User: What surface does this minibinder cover on its target, a hemerythrin domain-containing protein from Myxococcota?
Target: MHRSGPGRILVELEAQHAELRKMMDRCEESIDELEQGRIDVADIARETARLRLAFTAHNTFEEQSLRPILLANDAFGIVRCDRMIEDHIAEHRELRERMQAATDSTAHLRDVIETLRAHLDAEERYLLTAKVLRAHAVGE
Starting binder: MSEKLSPSWIYFLAFQLYPYVDEEDKEKIKKLIDEYESIDDDDKSAKAKVLDKMIELKDEIQDSQ

A model of the two together, with the target as the first chain:
């Protein structure tokens, strides 16, 4: 029996986070190399574009996968759950825009990567948890 | 974690806590959300202070458990 339950979605999202972190590690290494004069701006721009594309695909999967789960688990109230979801989507869009705009300096790129790490950490701490996602699957 | 969270993460904290707390704490959560929503969207500093209050409430609830 194949299931598309919260557990499968959580495993997939965690794998995507791990891959994004590897890409962020590489971007940070490349920033250091650029500042040491070992690579050029085109190399970092290419890596940043790859990270932005992967983050965009991750956002799309996360937003589409979590919406029905969050709505089904909403003991708080649909109006505020919808607000929660829309604010999260807006935060993803803002981060993508900052990544696109950060190609003009290594200081901007470091700040965006730091913010992106904080975003992934917060998701793992506050959103991608058994209490939020598995309460629906467990406590029915 | 750097405290670079958008203030709107207050909704995820409320969502995580609300089903698992007593009525007194549910009322505290509702009041913080009402306070957050009463603040102009452009006043992100004031909204961030409300997020901090929700984080403190979460810590108090988890420490008492």
């Amino acid at each position: 029996m194949h299931r598309s339950g919260p557990g499968r979605i959580l495993v997939e999202l965690e794998a995507q986070h791990a891959e994004l972190r590897k890409m962020m590690d590489r971007c940070e290494e490349s920033i250091d190399e650029l500042e040491q004069g070992r690579i050029d701006v085109a190399d970092i721009a290419r890596e940043t574009a790859r990270l932005r594309l992967a983050f965009t695909a991750h956002n799309t999967f996360e937003e589409q996968s979590l919406r029905p789960i969050l709505l089904a688990n909403d003991a708080f109230g649909i109006v505020r759950c919808d607000r929660m979801i829309e604010d999260h989507i807006a935060e993803h869009r803002e981060l993508r825009e900052r990544m696109q705009a950060a190609t003009d300096s290594t200081a901007h790129l470091r700040d965006v990567i730091e913010t992106l790490r904080a975003h992934l950490d917060a998701e793992e701490r506050y959103l991608l948890t058994a209490k939020v996602l598995r309460a629906h699957a467990v406590g029915e | 974690m750097s405290e670079k969270l958008s203030p709107s993460w207050i909704y995820f904290l409320a969502f995580q806590l609300y089903p698992y707390v007593d009525e007194e704490d549910k009322e505290k959560i509702k009041k913080l959300i009402d306070e957050y929503e009463s603040i102009d969207d452009d006043d992100k500093s004031a909204k961030a202070k409300v997020l901090d209050k929700m984080i403190e409430l979460k810590d108090e609830i988890q420490d008492s458990q």

Reply: It covers a mostly helical patch, where the target's F76, M84, Y126 and L127 lie among charged residues such as R80, D87 and E91. All structures and binding outcomes here are computed by a model, not measured.

User: What do the binder substitutions Q16N and P19N do?

Reply: Q16 hydrogen-bonds to the target's Y126 backbone and touches V132, while P19 has no stable partner. Predicted binding is weaker than for the start, which remains the current lead. No reliable pose emerges to explain why.

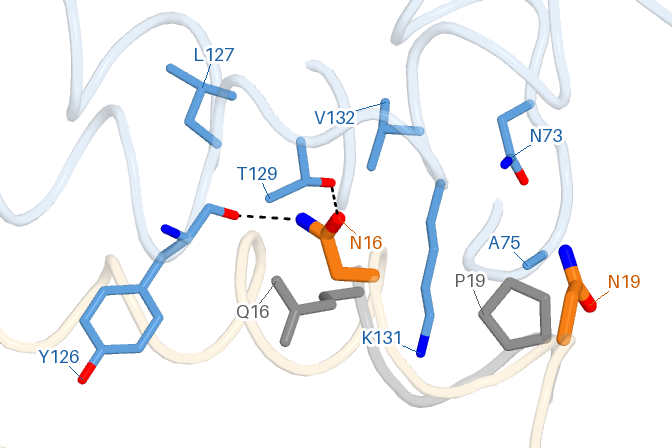
Q16N and P19N near target Y126 and A75, with old side chains gray, new ones orange and target residues blue. In every panel, a dashed line is a polar contact in that particular model; a bond that most other predictions lack is treated as absent in the text.

User: And F12Y, D41S and K58F?

Reply: F12 sits against the target's M84, H88 and L127, K58 rests on Y126, and D41 makes no lasting contact. The mutant is predicted to be tolerated, leaving the lead unchanged. Both new rings keep the old partners, and Y12 adds a hydrogen bond to H88, perhaps offset by binder W9 losing its packing against target E91.

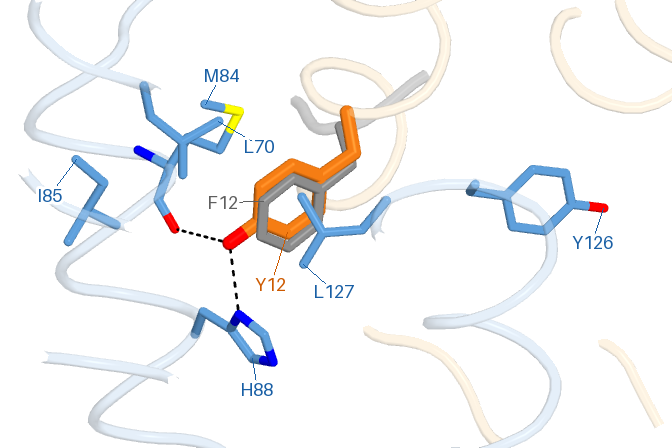
F12Y beside target M84, H88 and L127.

User: What about S8A, F12L and A14L?

Reply: S8 touches the target's D87, F12 lies against M84, and A14 meets F76. Predicted binding is much weaker, with no dependable pose. Losing the ring at 12 or crowding position 14 could be responsible.

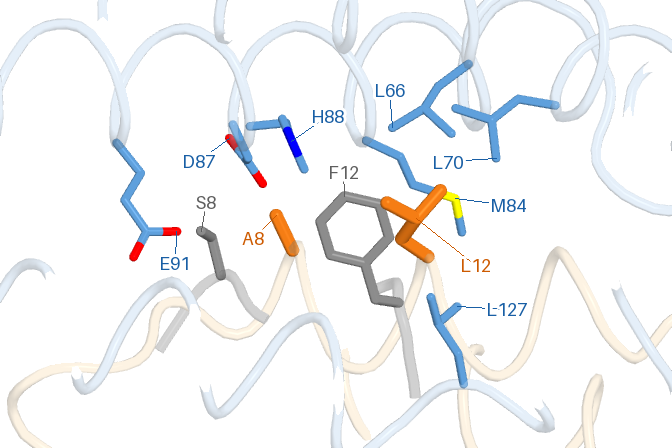
F12L and S8A near target M84, H88 and D87.

User: M1W with F12R?

Reply: M1 contacts the target's Y126, and F12 the patch around L127. The pair is predicted to be damaging. Its placement is uncertain, but a charged arginine may suit that largely nonpolar patch poorly.

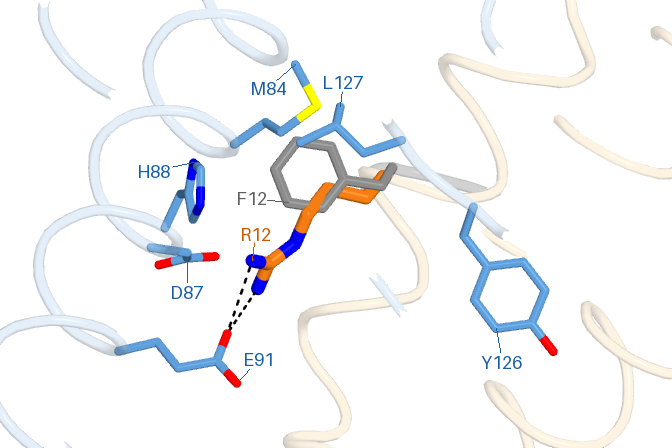
F12R among target M84, H88 and L127.

User: How do F12H, Q16N and K58F fare together?

Reply: F12 touches the target's M84, H88 and L127, while Q16 and K58 both engage Y126. Predicted binding is much stronger, and this becomes the current lead. H12 keeps its neighbours and hydrogen-bonds to H88, N16 retains the backbone bond, and F58 lies against Y126. A compact polar ring may suit position 12, but no substitution is isolated, and Q16N and K58F each appeared earlier without a gain.

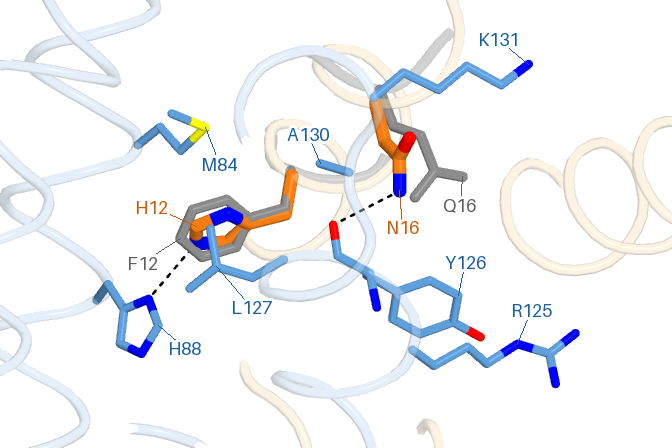
F12H and Q16N near target H88, Y126 and L127.

User: From there, W9I and N16W?

Reply: W9 nestles among the target's H88, A122, E123 and Y126 and hydrogen-bonds to E91; N16 bonds to the Y126 backbone. This is predicted to be very damaging, and no trustworthy pose results. Isoleucine lacks the indole's breadth and donor group, and tryptophan may be too bulky at 16.

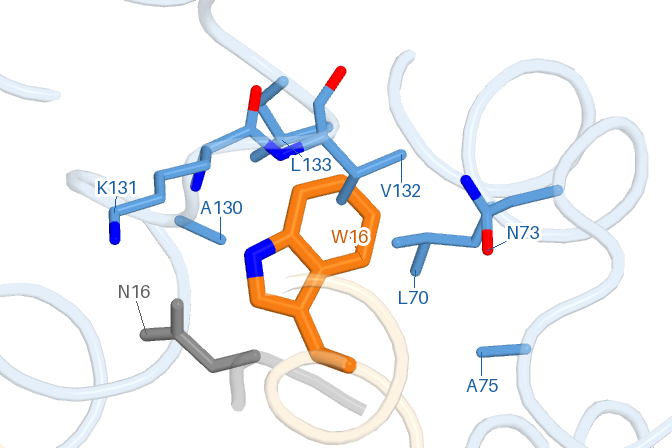
N16W, overlaid on the earlier pose, near target K131 and V132.

User: W9S with Y11Q?

Reply: W9 reaches the target's E91 and Y126, and Y11 covers R80, R83 and M84. Binding is predicted to be far weaker. The model cannot place this mutant reliably, plausibly because two large aromatic surfaces are gone.

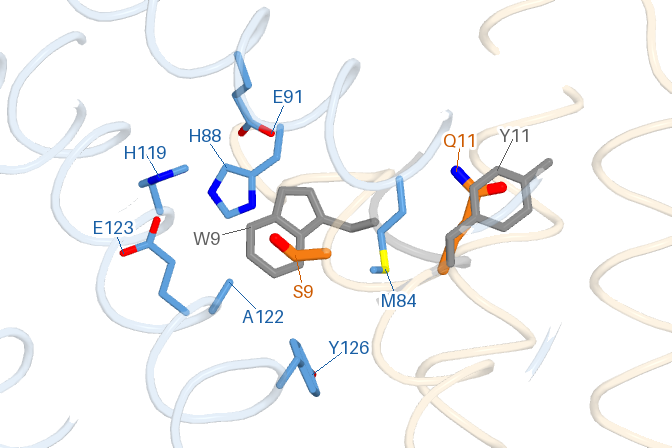
W9S and Y11Q, overlaid on the earlier pose, near target M84, E91 and Y126.

User: What happens with K30Q and Q62E?

Reply: Neither old residue has a consistent target partner. The pair is predicted to be advantageous and becomes the current lead. E62 forms a salt bridge with the target's R125, and Q30 grazes F76 and R80. Both changes probably make the binder a better electrostatic match for these arginines.

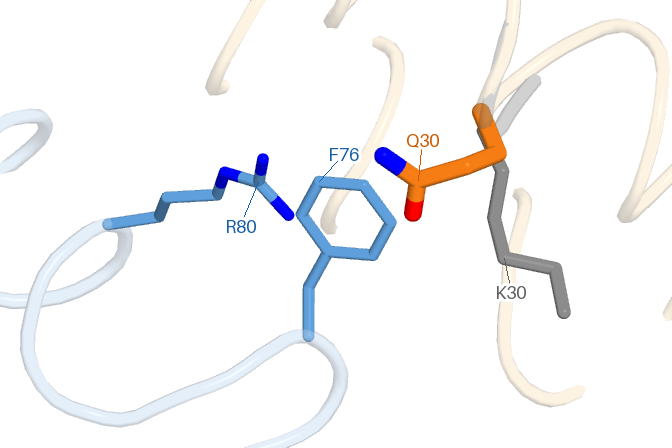
K30Q beside target F76 and R80.

User: And W9F, N16D and Q30V?

Reply: W9 bonds to the target's E91, N16 to T129 and the Y126 backbone, and Q30 only brushes F76 and R80. Predicted binding falls sharply, leaving no clear pose. Neither phenylalanine nor aspartate can donate a side-chain hydrogen bond, which may explain it.

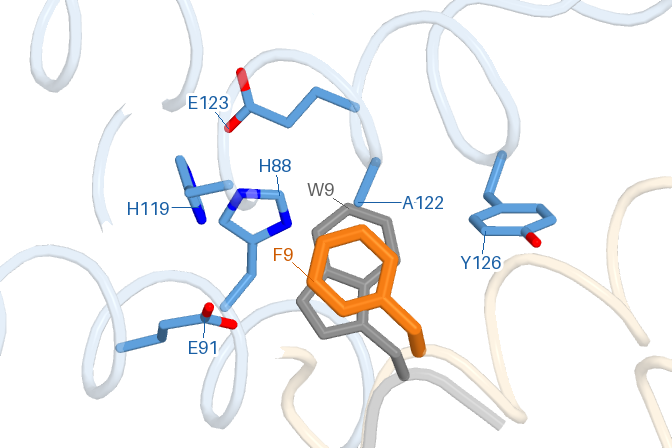
W9F among target E91, A122 and Y126.

User: Q30T with D34H?

Reply: Q30 lightly contacts the target's F76 and R80, and D34 forms a salt bridge with R80. Predicted binding is stronger, making this the current lead. T30 has no regular contact and H34 hardly reaches R80, but binder Y11 and F15 now meet target F76, and H12 touches L127. The first helix may sit better, though the contacts do not clearly explain a gain despite the lost bridge.

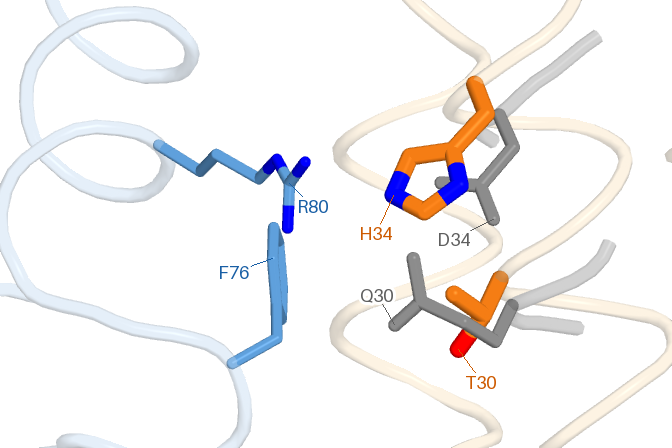
D34H and Q30T near target F76 and R80.

User: What about Y18N, Y20F and E62P?

Reply: Y18 skims the target's A75, Y20 hydrogen-bonds to the K131 backbone, and E62 pairs with R125. The mutant is predicted to be severely damaging, and its pose is unresolved. It removes the hydroxyl at 20 and the charge at 62, and proline may disturb the third helix.

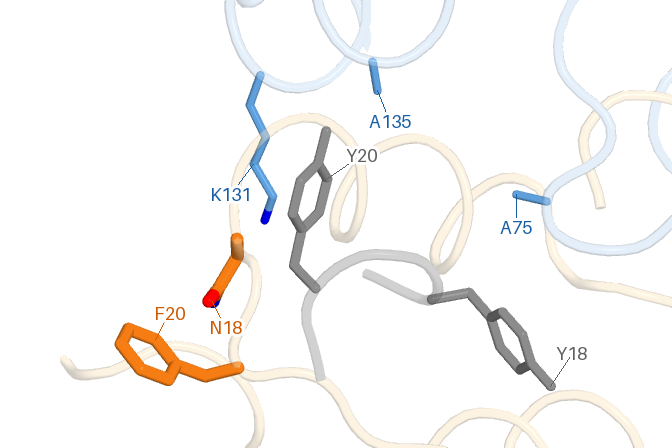
Y20F and Y18N, overlaid on the earlier pose, near target K131 and A75.

User: W9E, A14I and N16K?

Reply: W9 bonds to the target's E91, A14 touches F76, and N16 bonds to K131 and the Y126 backbone. Predicted binding is far weaker, without a credible pose. Like charges may contribute, since E9 would face target E91 and K16 target K131.

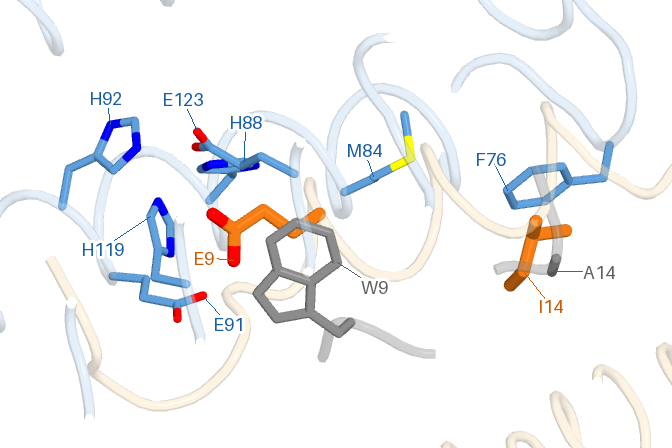
W9E and A14I, overlaid on the earlier pose, near target E91, E123 and F76.

User: How about K4R and Y11H?

Reply: In the current lead, K4 forms salt bridges with the target's D111 and E114, while Y11 spans F76, R80, R83 and M84. The pair is predicted to be highly damaging and cannot be placed with confidence. Arginine keeps the charge, so the smaller ring at 11 is a suspect, though either change could matter.

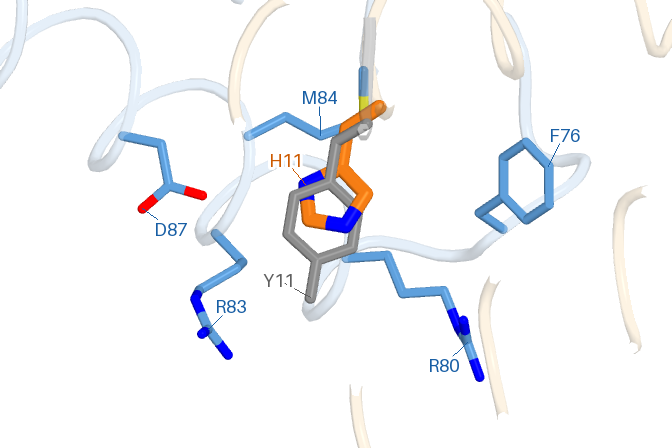
Y11H near target F76, R80, R83 and M84.

User: P19N with T30Q?

Reply: P19 now rests on the target's A75, and T30 has no fixed partner. These substitutions are predicted to be tolerated, and the lead stands. N19 faintly contacts target N73, A75 and H136, while Q30 finds no steady partner, suggesting that both positions are peripheral here.

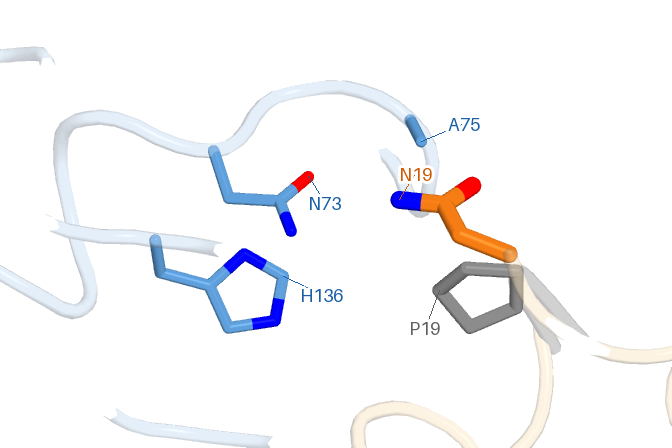
P19N beside target N73, A75 and H136.

User: And F15Y with F58V?

Reply: F15 is surrounded by the target's L70, N73, F76, M84, V132 and H136, and F58 leans on R125 and Y126. Predicted binding is much weaker. Y15 hydrogen-bonds to the L70 backbone but leaves V132 and H136, V58 loses its partners, and binder N16 trades its Y126 and K131 bonds for one to T129. The new hydrogen bonds apparently cannot repay these losses.

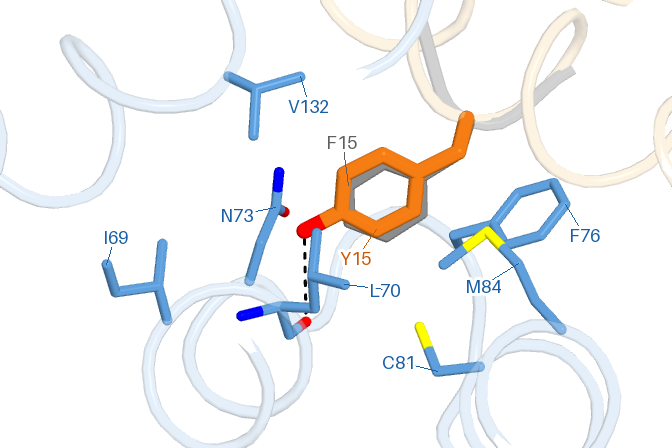
F15Y among target L70, F76, M84 and V132.

User: L13D and Y20W?

Reply: L13 lies against the target's Y126, and Y20 both touches and hydrogen-bonds to K131. This is predicted to be very damaging, with no settled pose. Aspartate probably pairs poorly with an aromatic face, and tryptophan lacks tyrosine's hydroxyl.

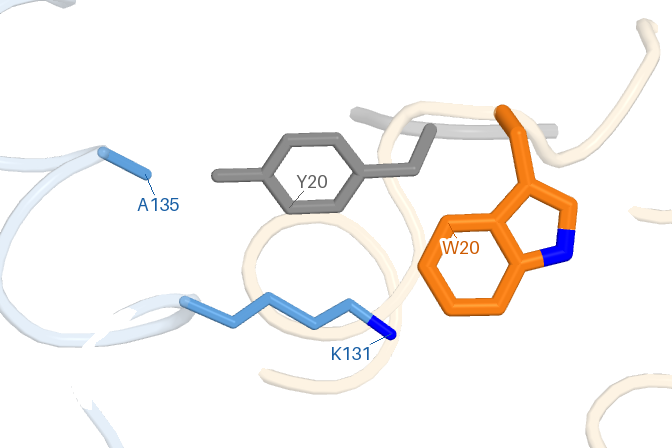
Y20W, overlaid on the earlier pose, near target K131 and A135.

User: What do S8R and H34Y do?

Reply: S8 touches the target's D87, and H34 just reaches R80. Predicted binding is weaker. R8 forms a salt bridge with D87 but approaches the positive R83, Y34 has no lasting contact, and binder Y11 slips off target F76 and R83. Repulsion and poorer packing may outweigh the bridge.

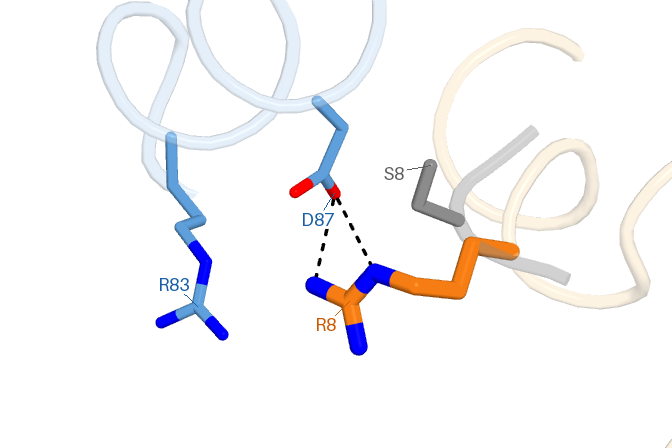
S8R beside target R83 and D87.

User: Which design is best overall?

Reply: The current lead, carrying F12H, Q16N, K30T, D34H, K58F and Q62E, has a confidently modelled interface and much stronger predicted binding than the start.
Final binder: MSEKLSPSWIYHLAFNLYPYVDEEDKEKITKLIHEYESIDDDDKSAKAKVLDKMIELFDEIEDSQ

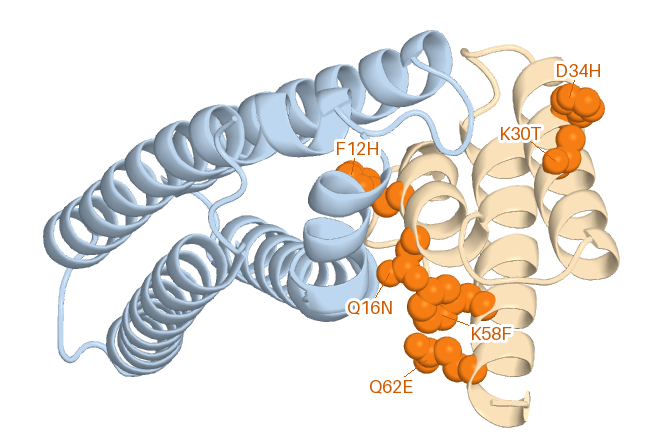
The final complex, with the target pale blue, the binder pale orange and changed side chains as orange spheres.

User: So what does this target want from a binder?

Reply: The predictions favor a first helix rich in rings: W9 bonding to target E91, Y11 across target F76 and M84, H12 bonding to target H88, and F15 in the nonpolar pocket by target L70. Binder L13 and F58 cover target Y126, N16 and Y20 bond to the target's backbone, and positions 8 and 14 stay small. Around this core, complementary charges are favored: binder K4 with target D111 and E114, E37 with target R80, and D59 and E62 with target R125.

The predictions argue against replacing W9, shrinking the rings at 11 or 58, adding a hydroxyl at 15 or removing one at 20, and placing charge against nonpolar patches or like charges. Every mutant combines substitutions, so these individual preferences remain inferences.